The starting design is an antibody Fv modelled against a BPSL0067 family protein from Polyangiaceae, possibly a single domain of it. Its loops sit across several target strands and a neighboring helix.

Target sequence: MAYIARTPEVHEGKWVGESKECVAFVKHAAHAPWTRAWKKGERVVGNLSIQAGTAIACGWDAHGNYPSNPTGNHAAIYIGQVGDQIEVWDQSRDMPVARRTKFHKEDRAYHVIE

Starting design: VH: QVQLQESGPGLVKPSETLSLTCTVSGFSIRVYAVHWVRQAPGKGLEWLGVIYSSGHANYNTPFTSRLTISVDTSKNQFSLKLSSVTAADTAVYYCARDFFLSFDHWGQGTLVTVSS VL: EIVLTQSPDFQSVTPKEKVTITCRASQSVDINLHWYQQKPDQSPKLLIKHASTLVSGIPSRFSGSGSGTDFTLTINSLEAEDAATYYCQQSNTTPWTFGQGTKLEIK

The predicted pose of the binder on its target:
């Protein structure tokens, strides 16, 4: 079952959740659980049926679990896609919540968080 | 065909409120955000803010106390009100469609002159 | 606020030559950097989106590159009609900001 943020735009310009990290935003806005409970859902790029507001992440391991990698992990709220570009709402340590474009990479593909 | 058109008075007196309307067609304002951008004569482009179909707006920092951007989805119209204007607010004002975080369509712009 | 600094501010260029315009961001904008062309008395026109994606209908002599903080717009063989002011714009975070512009003139 996917996690859905209903009005992510209300957070624009602010950091939200327990920290400035990307995961904190997704947990706050979409009511997603701790990352240890996350399972790899459907691939994002090429799947135009994904609902706007859906929580997505990259950095999955081969077993479909979400590990604590030192780099390459990211979590966000999906908006849409064109080609290999994915538009999201996200937050990071250096940047408050905003709309951003992510580039699809096969070795770090985005999947729905389930 | 996507179209945006700004309208409003071209002359505004100092200390009064500048009021503009952007009328759009050819796309759903429930899907695409619209922004306001201005350009003082001979100067660069300045982002003013964005409005979403929910009515939520985000303003550039210097304008937060003076600027109101609103949307009327039933009329496909966006409005800008800038209060307490001075000569520094003289500019061409544009509305622009946000498509995947870039401005793929712009209105023709409307010059507003602030003068006594 | 993210400051975008373009270089050069102004360049006089001979037709058929290669032109390079740079945009440096005060902090990373990933690929959320776009390029516009503006001719006198006209609205800006989107040329390149997301650093390197050429917009449909824009001549292939235009290209963009970069990510993070350093970005480049290239015109490989300048045409007379390319005389204009060019702006970079970031959409990585609010407030959205533009570079100060680069004016190109034809010699």
């Amino acid at each position: 079952m996917a996690y859905i943020a209903r009005t992510p735009e209300v957070h624009e310009g602010k950091w939200v959740g327990e920290s400035k990290e990307c995961v904190a935003f997704v947990k706050h806005a979409a009511h997603a659980p701790w990352t240890r409970a996350w399972k790899k859902g459907e691939r994002v790029v090429g799947n135009l049926s994904i609902q706007a507001g859906t929580a997505i992440a990259c950095g999955w391991d081969a077993h479909g679990n979400y590990p604590s990698n030192p780099t390459g992990n990211h979590a966000a709220i999906y908006i849409g896609q064109v080609g290999d570009q994915i538009e999201v709402w996200d937050q990071s340590r250096d940047m408050p919540v905003a709309r951003r474009t992510k580039f699809h990479k096969e070795d770090r593909a985005y999947h729905v968080i389930e | 065909q996507v179209q945006l058109q700004e309208s409003g008075p071209g002359l505004v007196k100092p200390s009064e409120t500048l009021s503009l309307t952007c009328t759009v067609s050819g796309f759903s304002i429930r899907v695409y955000a619209v922004h306001w951008v201005r350009q003082a004569p001979g100067k660069g482009l300045e982002w003013l803010g964005v409005i979403y179909s929910s009515g939520h707006a985000n303003y550039n920092t210097p304008f937060t106390s003076r600027l109101t951007i609103s949307v009327d989805t039933s009329k496909n119209q966006f409005s800008l009100k800038l209060s307490s204007v001075t000569a520094a607010d003289t500019a061409v004002y544009y509305c622009a469609r946000d498509f995947f975080l870039s401005f793929d369509h712009w209105g023709q712009g409307t010059l507003v002159t602030v003068s006594s | 606020e993210i400051v975008l600094t373009q270089s050069p501010d102004f360049q006089s260029v001979t037709p058929k030559e290669k032109v390079t315009i740079t945009c440096r961001a005060s902090q990373s904008v990933d690929i959320n950097l776009h390029w516009y062309q503006q001719k006198p008395d006209q609205s800006p026109k989107l040329l390149i989106k997301h650093a390197s994606t050429l917009v449909s209908g824009i001549p292939s002599r235009f290209s963009g590159s970069g990510s993070g903080t350093d970005f480049t717009l290239t015109i490989n063989s300048l045409e007379a009609e390319d005389a204009a002011t060019y702006y970079c714009q970031q959409s990585n975070t609010t407030p959205w900001t533009f570079g100060q512009g680069t004016k190109l003139e034809i010699k």

All structures here are computed, and every verdict on binding comes from a prediction rather than a measurement. Binder residues carry H: or L: for the heavy or light chain, numbered sequentially along each; target residues have no prefix.

CDR-H2 meets an acidic patch at E9 and E12, while CDR-H3 lies over the strands around V82, E87 and R99. The light chain reaches M95, R100, T101 and F103, among others. Each round edits the template, meaning the best design so far, and is judged against it.

Problem 1. H:L101, in CDR-H3, rests against E87, R99 and R100. Is the H:L101->D variant predicted to bind more tightly or more loosely?

Solution. Far more loosely, and the model cannot place it reliably. Aspartate probably gives up nonpolar packing while bringing a negative charge near E87.

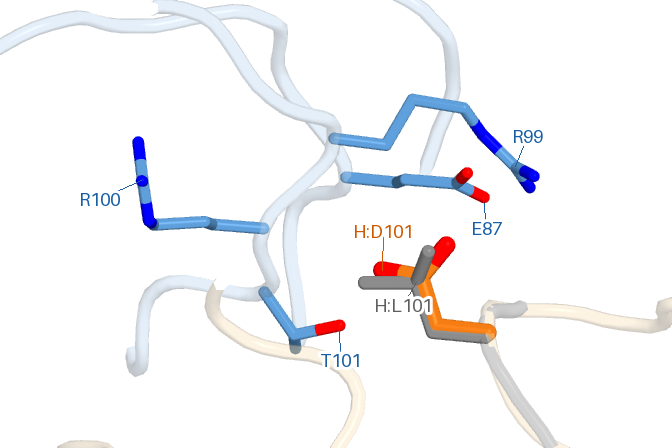
H:L101->D laid onto the earlier design's pose, with the old side chain gray, the new one orange, and target E87, R99, R100 and T101 blue. Each close-up shows one of several predicted models, with close polar atoms joined by dashes; a bond that most other predictions lack is treated as absent in the text.

Problem 2. L:N32, in CDR-L1, touches T101 and hydrogen-bonds to its backbone. Say we make L:N32->D: gain, loss or no real change?

Solution. A predicted loss, with no dependable pose. Aspartate's side chain cannot donate a hydrogen bond, and its charge may be unwelcome beside the target backbone.

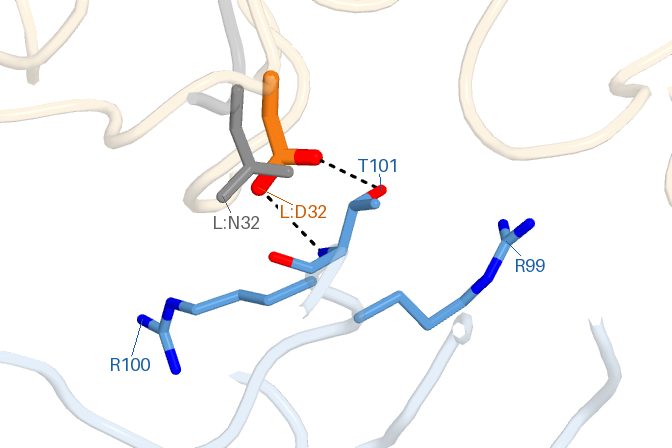
L:N32->D with target R99, R100 and T101.

Problem 3. H:F100, in CDR-H3, covers G80, Q81, V82 and E87. Is H:F100->A a good idea or a bad one?

Solution. Neither, really: predicted binding holds about steady. Alanine only grazes E87 and R99, so the ring seems to contribute less than its contacts suggest. The template keeps phenylalanine.

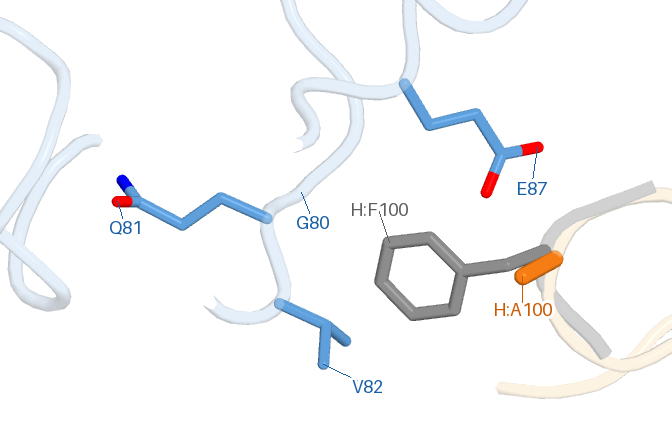
H:F100->A with target G80, Q81, V82 and E87.

Problem 4. L:S91, in CDR-L3, just brushes R99. Does L:S91->W improve predicted binding?

Solution. No, modelled binding is worse, and the placement is uncertain. Tryptophan can stack against arginine, but there may be too little room for it here.

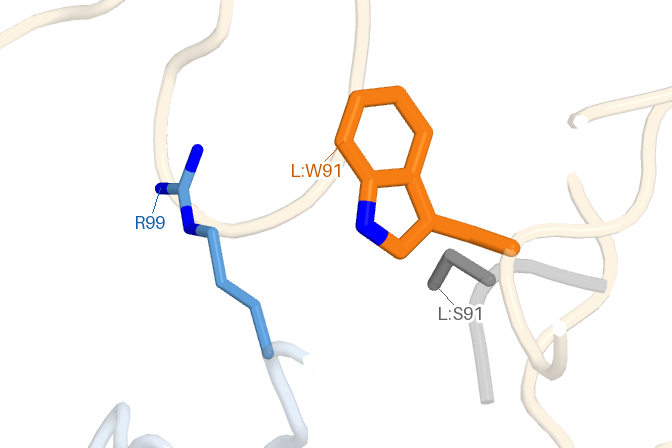
L:S91->W with target R99.

Problem 5. H:D98, in CDR-H3, forms a salt bridge with R99. Is H:D98->W predicted to strengthen or weaken binding?

Solution. It is predicted to weaken it, and no trustworthy pose emerges. Lost charge pairing, added bulk or both could be responsible.

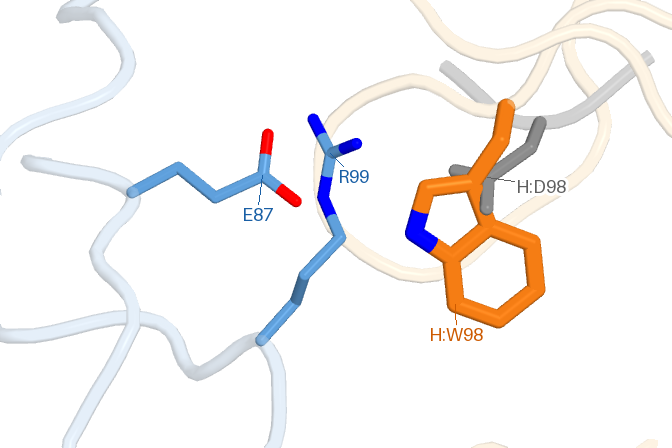
H:D98->W with target E87 and R99.

Problem 6. H:S54, in CDR-H2, hydrogen-bonds to E9 on the helix. Should we expect a tighter or looser hold from H:S54->D?

Solution. Much looser, by prediction, with the binding geometry unresolved. Replacing a hydroxyl with a carboxylate likely turns a hydrogen bond to E9 into repulsion.

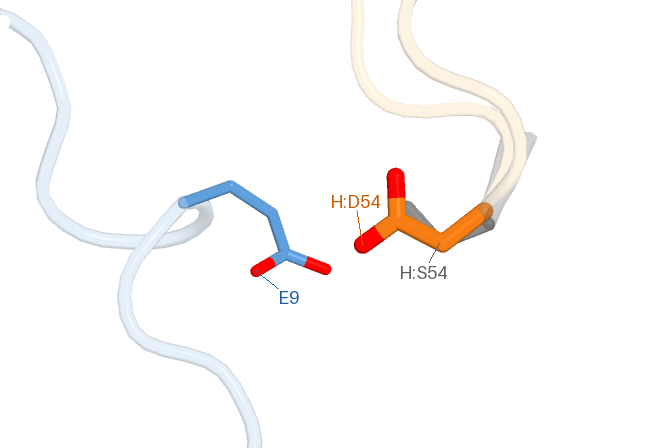
H:S54->D with target E9.

Problem 7. H:L101 still lies against E87, R99 and R100. Suppose we make H:L101->N: gain, loss or no real change?

Solution. A large predicted loss, without a reliable pose. Neutral asparagine fares badly just as aspartate does, so charge alone cannot explain both. The site appears to need leucine's nonpolar surface against the carbon stems of those long target side chains.

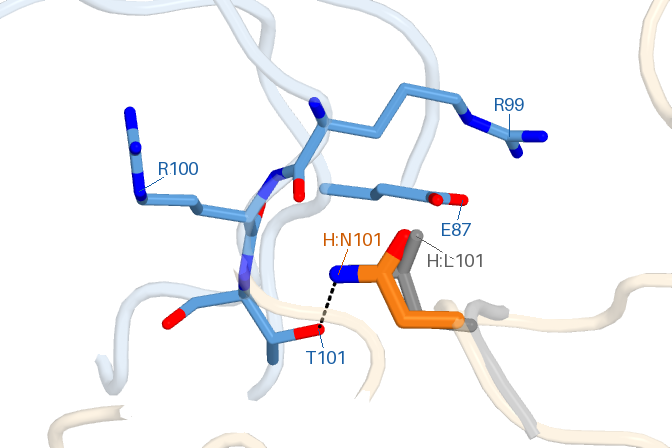
H:L101->N with target E87, R99, R100 and T101.

Problem 8. H:Y52, in CDR-H2, nestles among E9, E12, W89 and R99 and hydrogen-bonds to E12. H:Y52->S: good idea or bad?

Solution. Bad idea: computed binding drops sharply, and the model is unsure where the variant sits. Serine keeps a hydroxyl but probably can neither reach E12 nor fill the space the ring leaves.

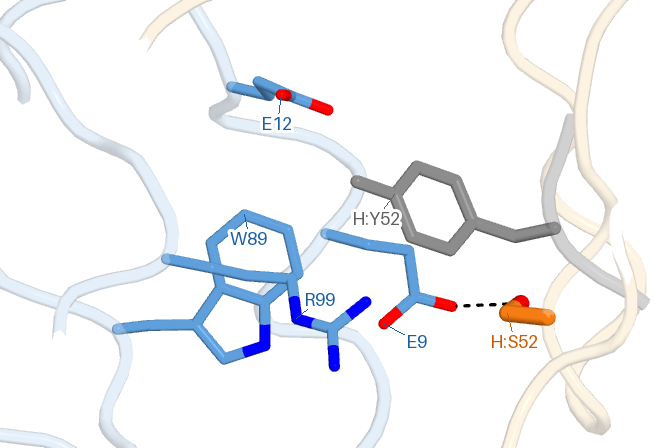
H:Y52->S with target E9, E12, W89 and R99.

Problem 9. H:H56, in CDR-H2, leans on E9 and V10 and hydrogen-bonds to the E9 backbone. Does H:H56->S help?

Solution. No, predicted binding stays about the same, and the template is unchanged. Serine makes only glancing contact with E9 and V10, which suggests that histidine's hydrogen bond and packing are dispensable.

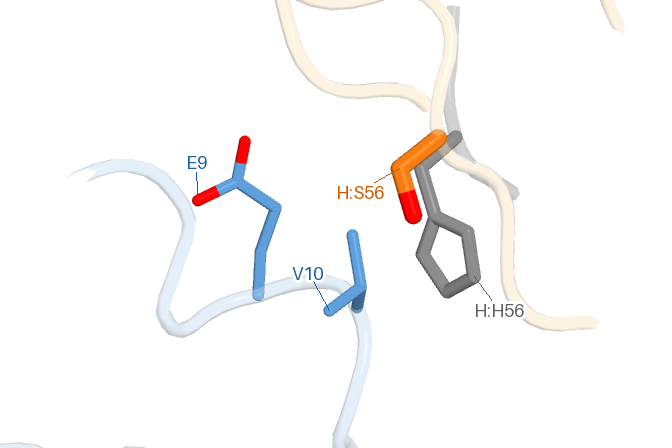
H:H56->S with target E9 and V10.

Problem 10. L:N32 still contacts T101 and hydrogen-bonds to its backbone. Is L:N32->S expected to strengthen or weaken binding?

Solution. It is predicted to strengthen it, and the edit enters the template. Serine has no lasting target contact, so contacts do not explain the gain. Since aspartate does worse here, a small, uncharged side chain may simply be easier to accommodate.

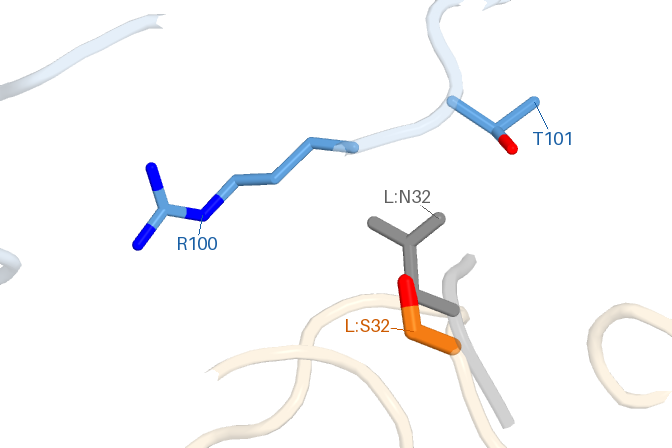
L:N32->S with target R100 and T101.

Problem 11. L:N92, in CDR-L3, hydrogen-bonds to R100 through both backbone and side chain. Does the model bind L:N92->D more tightly or more loosely than the new template?

Solution. Far more loosely in the prediction, with no settled pose. An acid near arginine looks attractive, but the neutral amide may supply a hydrogen-bond donor that aspartate lacks.

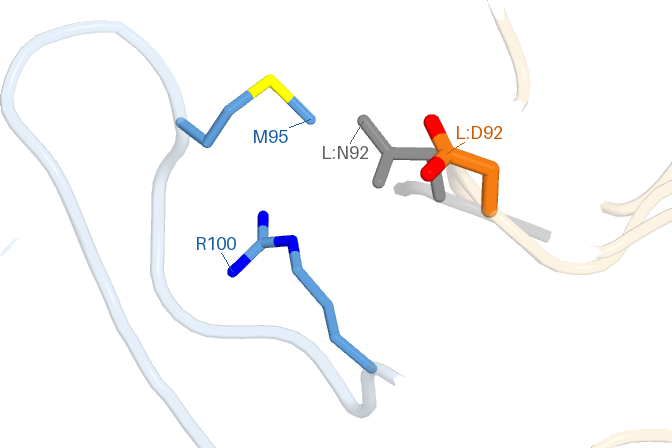
L:N92->D with target M95 and R100.

Problem 12. H:A33, in CDR-H1, makes no consistent contact with the target. Say we introduce H:A33->I: gain, loss or no real change?

Solution. A large predicted gain, and the edit joins L:N32->S in the template. Isoleucine reaches R99, while H:Y52 loses its contact with that residue. The larger branched side chain plausibly fills a gap beside the arginine.

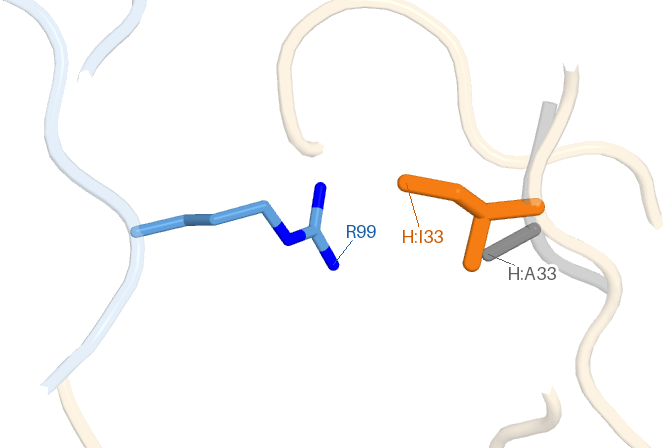
H:A33->I with target R99.

Problem 13. H:F100 continues to span G80, Q81, V82 and E87. Is H:F100->G a good idea or a bad one?

Solution. A bad one: predicted binding drops. Glycine scarcely reaches E87. Alanine also removes the ring yet is tolerated, so extra loop flexibility or loss of the last side-chain carbon may be the cost. The template has changed since that round, however, which clouds the comparison.

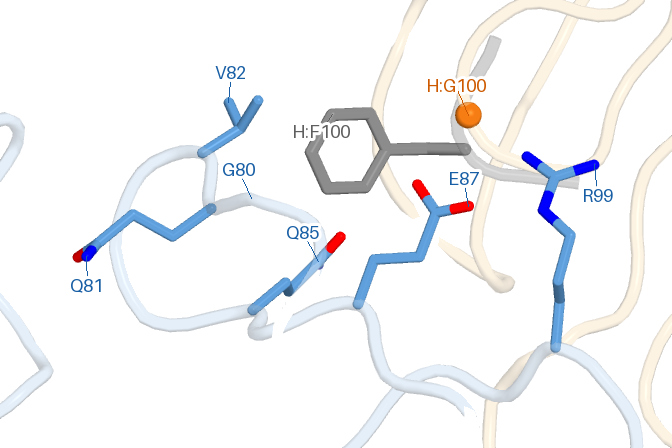
H:F100->G with target G80, Q81, V82, Q85, E87 and R99.

Problem 14. H:H56 retains its hydrogen bond to the E9 backbone and its contact with E9 and V10. Does H:H56->D improve predicted binding?

Solution. No, computed binding is far worse. Aspartate still touches E9 but loses the hydrogen bond and V10; elsewhere, L:H50 picks up contact with T101. Serine gives up that hydrogen bond harmlessly, so repulsion from the acidic patch is the likelier cause.

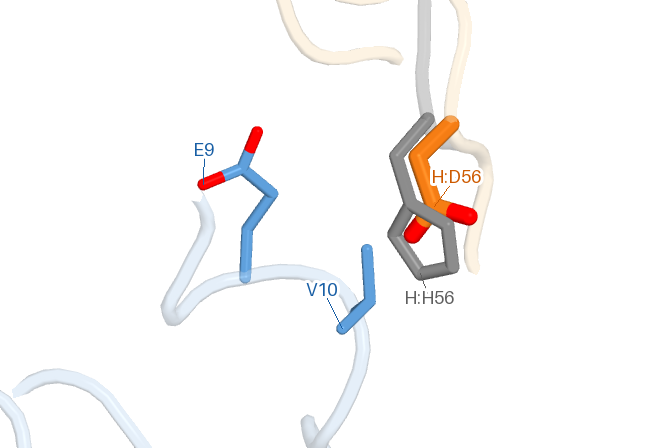
H:H56->D with target E9 and V10.

Problem 15. H:V31, in CDR-H1, has no persistent target contact. Is H:V31->I predicted to strengthen or weaken binding?

Solution. It is predicted to strengthen it, and the edit is kept. Isoleucine makes no stable contact either, so the interface contacts leave this result unexplained.

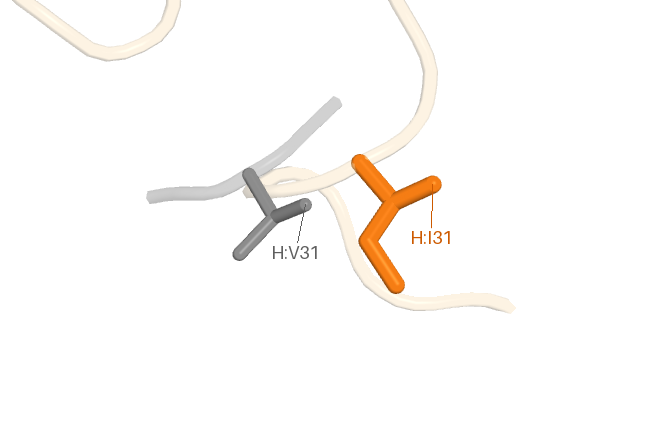
H:V31->I, with no target residue close enough to be drawn.

The best design of the series combines L:N32->S/H:A33->I/H:V31->I. Its predicted binding is far better than that of the start, and its interface is modelled with confidence, with both H:I33 and H:Y52 touching R99.

Final design: VH: QVQLQESGPGLVKPSETLSLTCTVSGFSIRIYIVHWVRQAPGKGLEWLGVIYSSGHANYNTPFTSRLTISVDTSKNQFSLKLSSVTAADTAVYYCARDFFLSFDHWGQGTLVTVSS VL: EIVLTQSPDFQSVTPKEKVTITCRASQSVDISLHWYQQKPDQSPKLLIKHASTLVSGIPSRFSGSGSGTDFTLTINSLEAEDAATYYCQQSNTTPWTFGQGTKLEIK

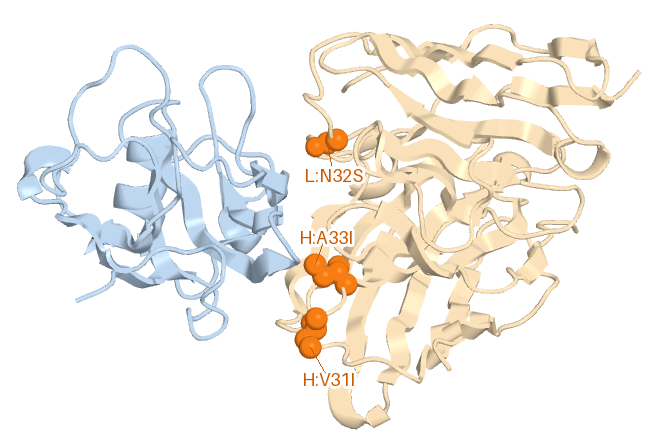
The whole final complex, with the target pale blue, the binder pale orange and the side chains that differ from the start as orange spheres.

Against this target, the predictions favor a binder that surrounds R99: branched nonpolar side chains at H:33 and H:101, aspartate at H:98 for the salt bridge, and tyrosine at H:52, which also meets E9, E12 and W89. At the acidic patch they favor serine at H:54 and either histidine or serine at H:56. In the light chain they prefer small serines at L:32 and L:91, and asparagine at L:92 to hydrogen-bond with R100. H:100 accepts phenylalanine or, on the starting design at least, alanine, while isoleucine is preferred at H:31 for no visible reason.

The predictions disfavor polar replacements at H:101, shrinking H:52 to serine, glycine at H:100, and tryptophan at H:98 or L:91. Most consistently, they disfavor added negative charge: a new aspartate lowers predicted binding everywhere it is tried, even beside the target's arginines.